A tryptophan on a β-strand is the landmark of this site on the NFACT RNA-binding domain-containing protein from Candidatus Protochlamydia amoebophila. The site also takes in neighboring strands, loops and a helix bearing both acidic and nonpolar side chains. The binder is an 81-residue minibinder.

Target sequence: MSSSKSCRTITKKQLPYREFLSSTNTKIWVGKNDKGNDWMTFALAKGSDWWLHTQDVPGSHIVIRTKKGQDPDEETLADAMQLALYNSKAKVRQEAEICMTQRKYLSRMGKNQLGKVQISKHRSVWIRFDLERYQAILKRQKLTNN

Starting binder sequence: MRLKANLDVIVEVRANGDVEILRIESEDHPFRVRLVREGRHVYLQPIIDGEIYRVRLDSGGPARYRLRYLPRVGILIVERL

The predicted pose of the binder on its target:
């Protein structure tokens, strides 16, 4: 994607994120690591995209690719939240809290703190782990990426 | 964000720790709410359909919150207003 002064062809393996589809065909990105989280969130995501992360627990950044003027539907939210949970260090047996906001309300914590964010406005979301939903997301990704 | 919620509530957490329901739209979802302090953390504790939720607040200061409950997908959304 365009993000720097020079335009480069980026292969799928070089992307800072893994891409999934919700059950309603909305794209959801999962950052690969701290550098990937930062690049995905601040260079590639649009201001209207939604961002999710587990509260107080290390985990990947999750981006829901939102079309301009549209909000994610209920199924897409549930799918993105399972991706956030299963790509975090949250304990599976517990309800988990997820912080959710639009990209435009995020800023970097500092230049030396890759993957860390400051949030001006957010929502807290509560959800339980749902292995069946998570497995359906993974299965759907295999069918589209192969 | 526009979502169809089966329970949509606005509450006010007061400085003295009381929680007041300012507005409630509900179709058969019994709702109660209280503030609970555990150690140095403050929680808003909604009770929906007999189930207890625990939402950690950034601070215990006065604020208004909107709670939306989506039972089909098991999601409770809490937004500070």

Nothing here is measured in an experiment: the structures and the effects on binding are all computed predictions.

In the starting model, binder strand 7 pairs with the tryptophan's strand, through backbone hydrogen bonds from L76 to target W126 and from V78 to target S124. Binder strand 5 brings V55 against the same tryptophan, while the binder's L3, V73 and I75 meet the target helix. Each candidate edits the binder and is compared with the baseline, the best design so far, which is initially the starting sequence.

The first candidate combines R56K, R72Q and L76V, and the modelled interaction gets much weaker. In the baseline, binder R56 forms a salt bridge with target D56, loop residue R72 pairs with target E74 and E75, and L76 joins the paired strands. The candidate cannot be placed reliably on the target, so its contacts are unknown and the loss cannot be divided among the edits. None is kept.

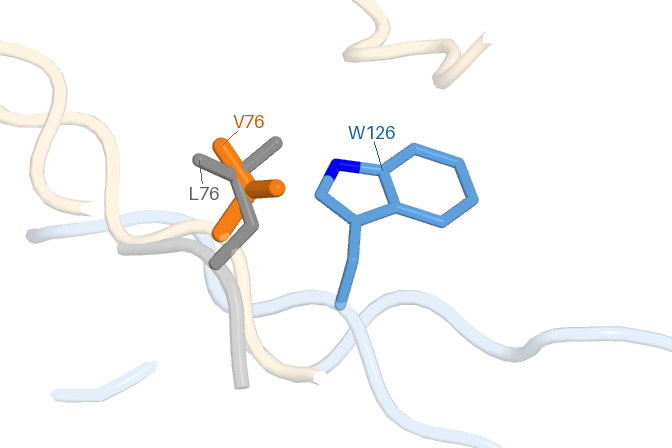
L76V beside target W126, with the variant overlaid on the earlier pose, the old side chain in gray, the new in orange and the target in blue. Each close-up shows one of several predicted models, with close polar atoms joined by dashes; the text goes by what most predictions agree on, which may be fewer bonds.

D58S leaves the modelled interaction essentially unchanged. The binder's loop aspartate only grazes target H122, and serine finds no lasting contact, so there appears to be little to lose or gain. D58 stays.

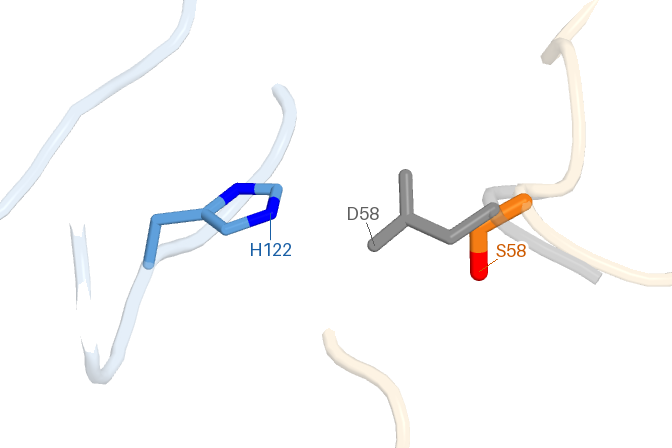
D58S shown with target H122.

Y53R is computed to be strongly favorable. The tyrosine on binder strand 5 has no consistent partner, whereas arginine lies against target W126. A long, flexible side chain ending in a flat cationic group suits an indole ring, which may account for the gain. This candidate becomes the baseline.

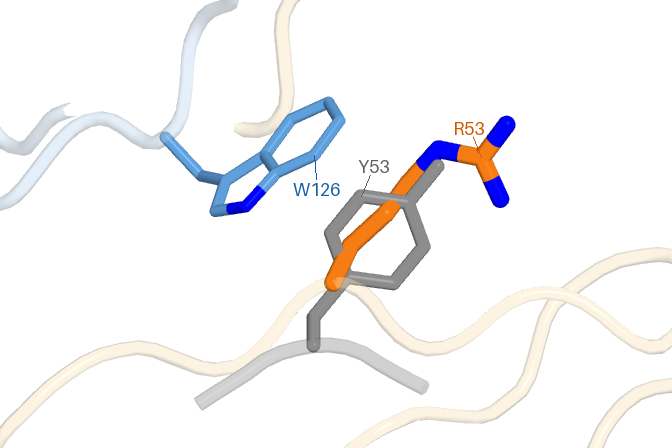
Y53R shown with target W126.

With R53Y, D58E and R68A together, the modelled interaction gets much weaker. Tyrosine does touch target W126 here, but E58 lacks the hydrogen bond that D58 makes to target H122 in this baseline, and A68 removes a positive charge near target R123. Elsewhere, binder L3 gains contact with target D73, while L76 and I77 stop packing against target W126 and M100, respectively. Reversing the earlier gain is a plausible cause, though it is not isolated. The baseline stands.

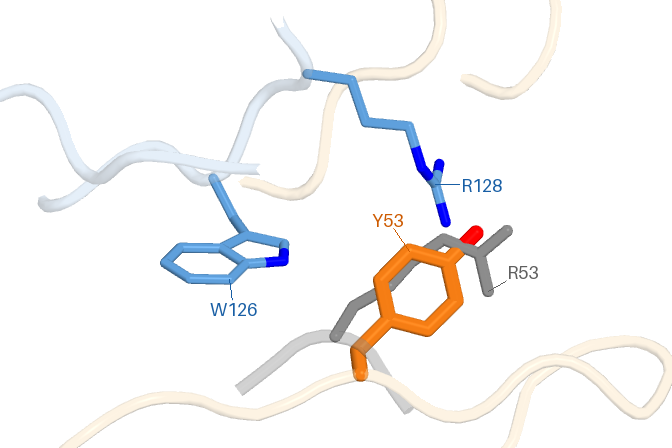
R53Y shown with target W126 and R128.

With L3I, R53M and V73Y together, the modelled interaction gets stronger. Binder I3 keeps the contact with target L77 and adds E74, and M53 stays against target W126. In the loop before strand 7, Y73 retains valine's contacts with target E74 and A78, extends to E75 and R133, and hydrogen-bonds to E75. The binder also gains backbone hydrogen bonds from K4 to target E74 and from G74 to target R128, and its E51 settles against the tryptophan. Broader coverage of the helix and longer strand pairing may both contribute. All three edits enter the baseline.

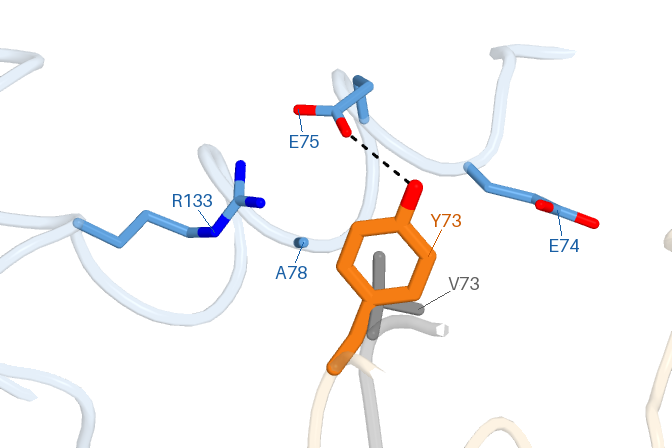
V73Y shown with target E74, E75, A78 and R133.

H41Y is computed to be neutral. Neither ring at this position on binder strand 4 holds a contact with the target, and the baseline keeps histidine.

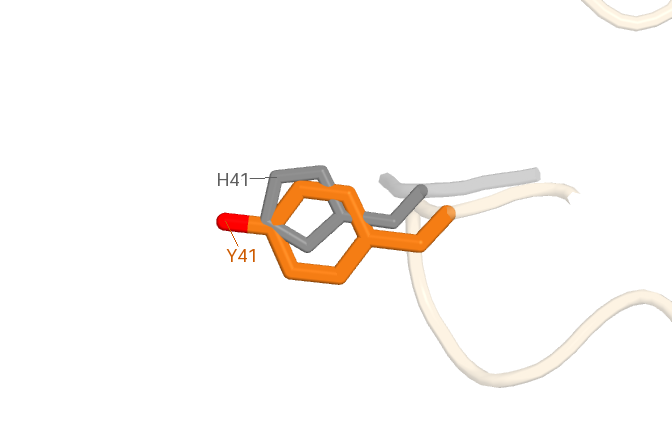
H41Y, with no target residue near enough to draw.

M53R makes the modelled interaction weaker. Both side chains lie against target W126, but arginine puts a positive charge near target R128, and binder E51 loses its packing against the tryptophan. Methionine probably suits this spot because it covers the ring without that repulsion. M53 is retained.

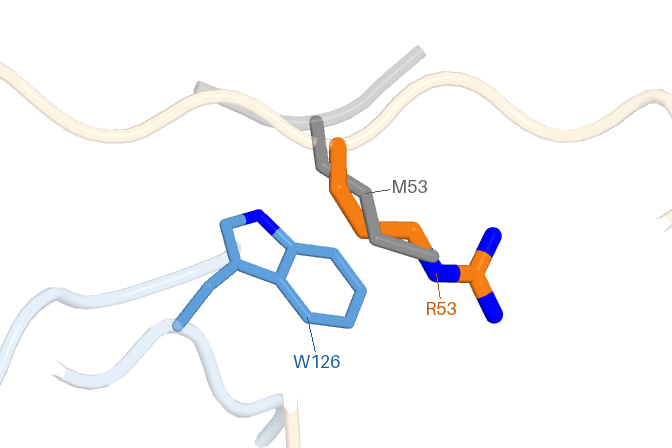
M53R shown with target W126.

After P46V, the modelled interaction is about as strong as before. Neither proline nor valine engages the target from strand 4, and a new contact between binder V55 and target E97 brings no evident benefit. The edit is set aside.

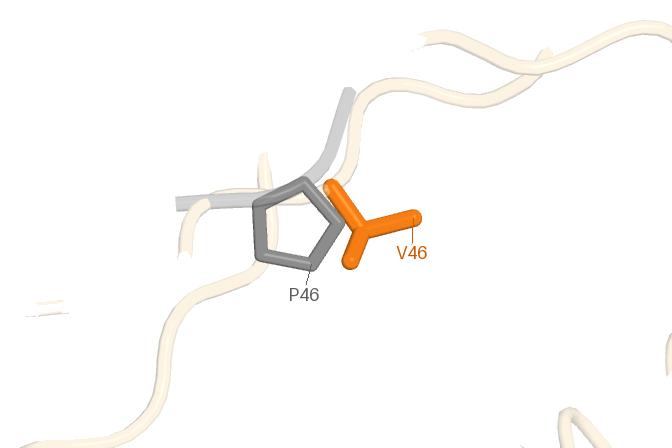
P46V, with no target residue within drawing distance.

The combination of M1F, R56L and V78D is computed to be strongly unfavorable. In the baseline, binder M1 nestles among target W50, D71, P72, L77 and M100, R56 bonds with target D56 and E97, and V78 pairs with target S124. No dependable arrangement of the complex emerges after the edits. Aspartate is a poor strand former and leucine cannot make a salt bridge, but neither explanation is tested alone. The baseline is unchanged.

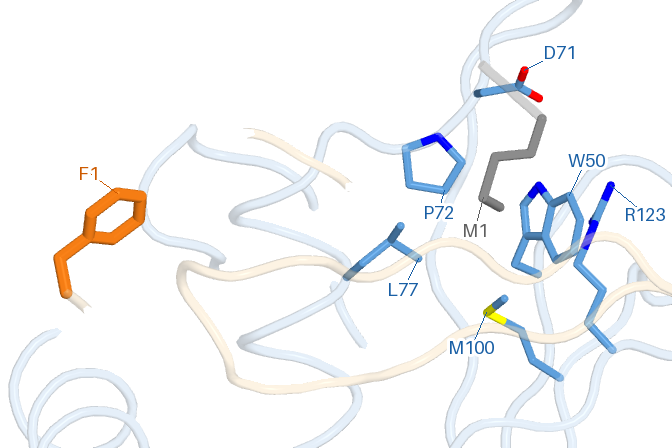
M1F overlaid on the earlier pose, with target W50, D71, P72, L77, M100 and R123.

H41R makes no appreciable difference to the modelled interaction. Unlike histidine, arginine reaches target D56 to form a salt bridge, and binder L70 picks up target E74. The baseline already pairs that aspartate with binder R56, so another partner may add little. The edit is not carried forward.

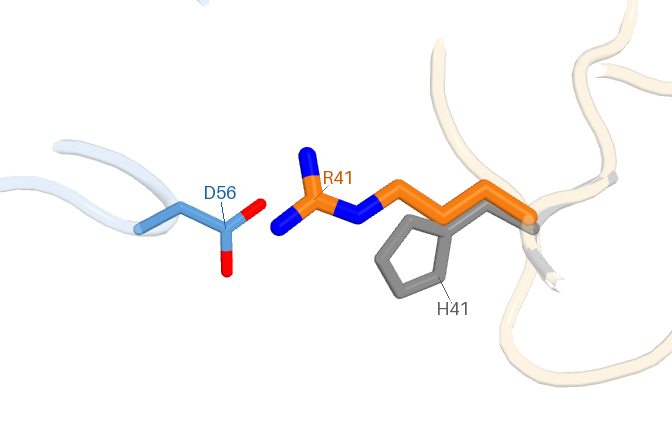
H41R shown with target D56.

R68A on its own is computed to be neutral. Shortening this strand 6 side chain removes a like charge near target R123. Binder M1 and V55 gain contact with target R123 and E97, respectively, while binder I3 loses target E74. Any repulsion seems mild, and this edit is unlikely to explain the earlier loss in combination. R68 remains.

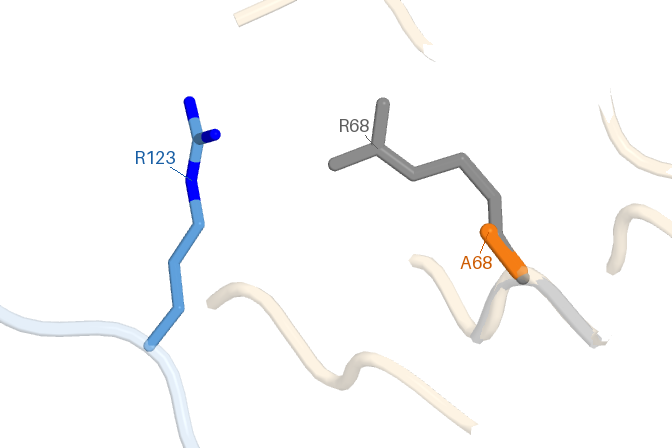
R68A shown with target R123.

With L76F, the modelled interaction gets much weaker. The binder's leucine both pairs with the backbone of target W126 and packs against that residue, whereas the phenylalanine candidate has no trustworthy placement. A bulky, rigid ring may not fit beside the tryptophan while the strands stay paired. The baseline keeps L76.

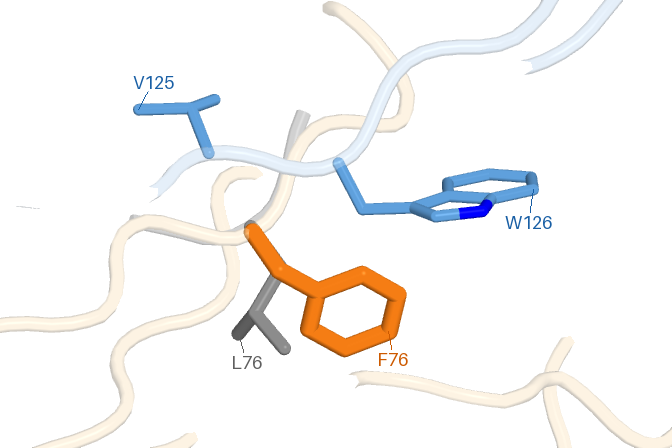
L76F shown with target V125 and W126.

I75E is computed to be highly unfavorable. Isoleucine points from binder strand 7 into a nonpolar patch formed by target A78, M81 and I127. With glutamate, the position of the binder becomes uncertain, probably because the original arrangement would bury an unpaired charge. The edit is dropped.

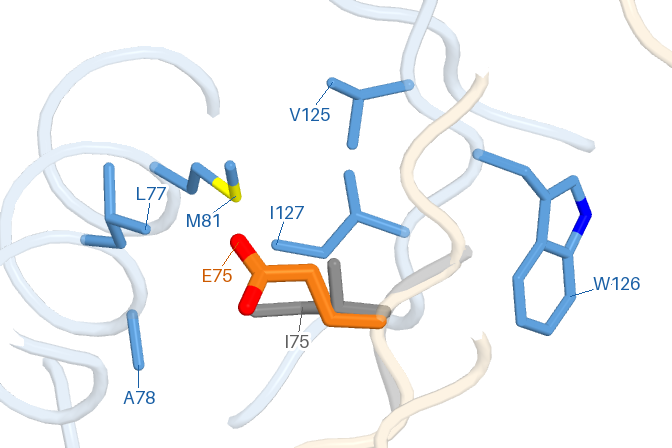
I75E overlaid on the earlier pose, with target L77, A78, M81, V125, W126 and I127.

V55K leaves the modelled interaction much weaker. Valine rests against target S124 and W126, while lysine gives up the tryptophan for a salt bridge to target E97 and a hydrogen bond to S124. Binder K4, R56 and D58 also lose their hydrogen bonds to target E74, E97 and H122, respectively. The new polar contacts apparently fail to repay these losses, and V55 stays.

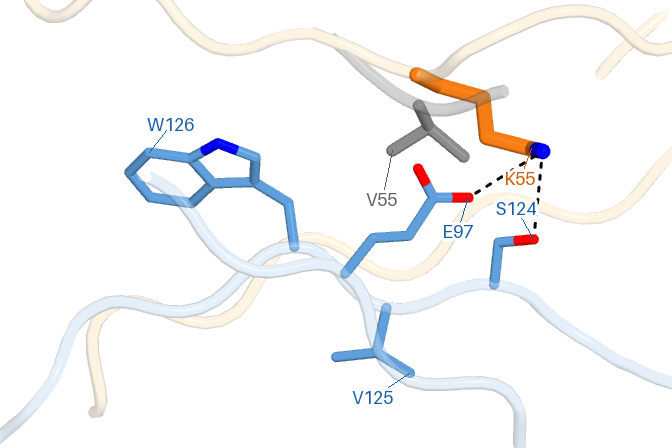
V55K shown with target E97, S124, V125 and W126.

L76V alone is computed to be strongly unfavorable. Valine keeps both the backbone hydrogen bond and the packing with target W126, so the contacts do not explain the result. Taken with L76F, it suggests a need for leucine's particular length and shape, and this edit could have been enough to cause the first candidate's loss. It is not adopted.

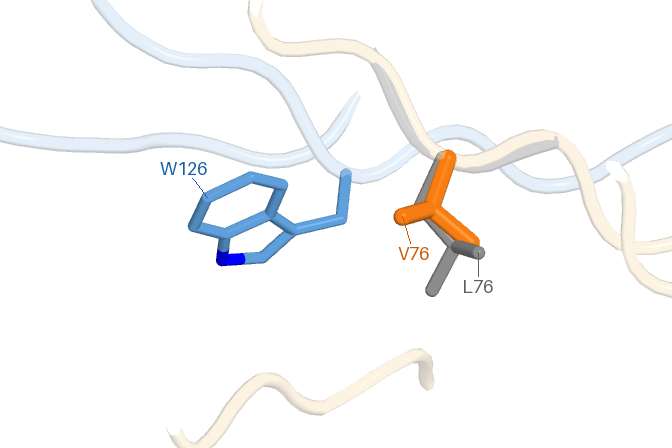
L76V shown with target W126.

With M1Y, the modelled interaction holds about level. Tyrosine leaves the pocket around target W50 that methionine occupies, binder R2 loses its bond to target D71, and binder I3 comes away from target E74 and L77. Meanwhile, binder N6 and L70 gain contacts with target E74. The binder's N-terminal contacts therefore seem dispensable or replaceable. The baseline retains M1.

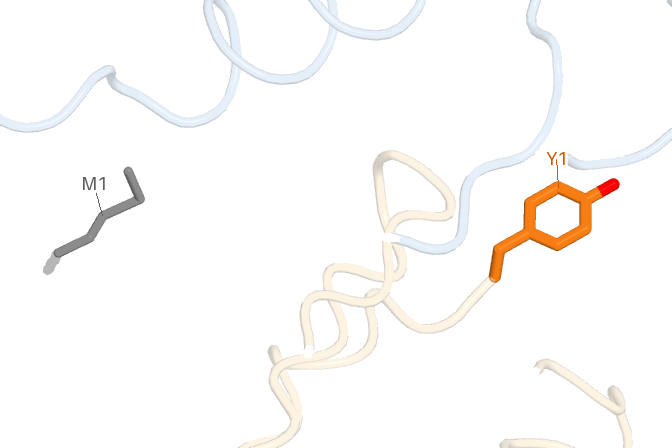
M1Y, with the old binder overlaid on the new pose and no target residue near enough to draw.

I75A is computed to be roughly neutral. Where isoleucine packs against target A78, M81 and I127, alanine only brushes M81, W126 and I127, and binder M1 gains contacts with target D71 and R123. Set beside I75E, this suggests that the patch tolerates lost bulk much more readily than a negative charge. I75 is retained.

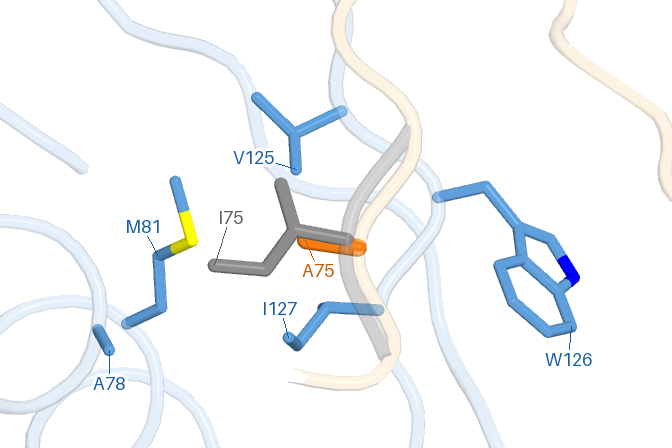
I75A shown with target A78, M81, V125, W126 and I127.

When H29Y, M53R and V55F are combined, the modelled interaction gets much weaker. Binder loop position 29 has no lasting target contact before or after. R53 keeps the tryptophan contact and finds a salt bridge to target E95, but again sits near target R128, while F55 adds target E97 to valine's contacts. Binder E51 loses its packing with target W126, and binder R56 and D58 lose their hydrogen bonds to target E97 and H122. Crowding by phenylalanine may compound the cost already seen for M53R, though V55F is not tested alone. None of the edits is kept.

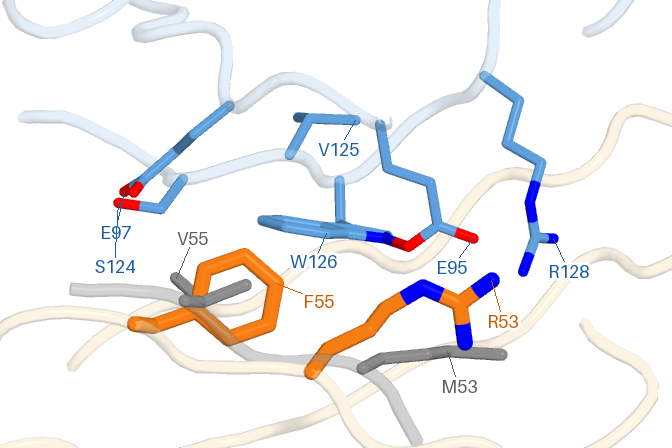
V55F and M53R shown with target E95, E97, S124, V125, W126 and R128.

V55A is computed to be unfavorable. Alanine loses valine's contact with target W126 and scarcely reaches S124. Binder R54 gains a salt bridge to target E97 and binder R56 engages target Q55, but as with V55K, added polar contacts do not seem to replace nonpolar packing against the tryptophan. The baseline keeps valine.

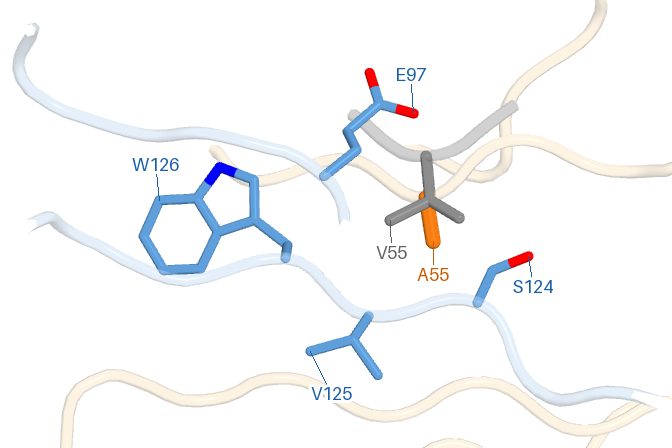
V55A shown with target E97, S124, V125 and W126.

The best design overall carries L3I, Y53M and V73Y relative to the start, and its modelled interaction is much stronger, with a confidently predicted interface.

Final binder sequence: MRIKANLDVIVEVRANGDVEILRIESEDHPFRVRLVREGRHVYLQPIIDGEIMRVRLDSGGPARYRLRYLPRYGILIVERL

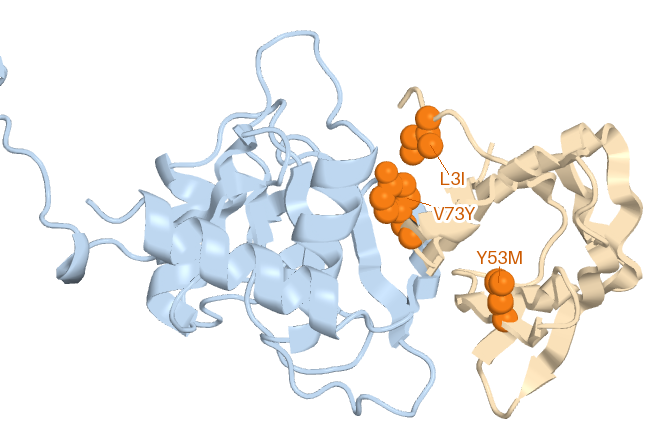
The whole final complex, with the target in pale blue, the binder in pale orange and the side chains that differ from the start as orange spheres.

The predictions favor a binder that pairs a strand with target S124, W126 and R128, here through V78, L76 and G74, and surrounds the tryptophan with well-fitted nonpolar side chains. On the binder, that means leucine at 76 over valine or phenylalanine, and valine at 55 over alanine or lysine. At 53 they favor a long, flexible side chain, with neutral methionine ahead of arginine and arginine ahead of tyrosine. Facing the target helix, binder position 75 is best kept nonpolar, with either isoleucine or alanine. Binder I3 and Y73 belong to the favored combination, although their separate contributions are unknown.

The predictions argue against a negative charge in the target's A78, M81 and I127 patch, a positive charge beside target R128, and any trade of tryptophan packing for nearby salt bridges. The single edits at binder positions 1, 41, 46, 58 and 68 change little, so predicted binding appears to rest mainly on the paired strands and the fit around target W126.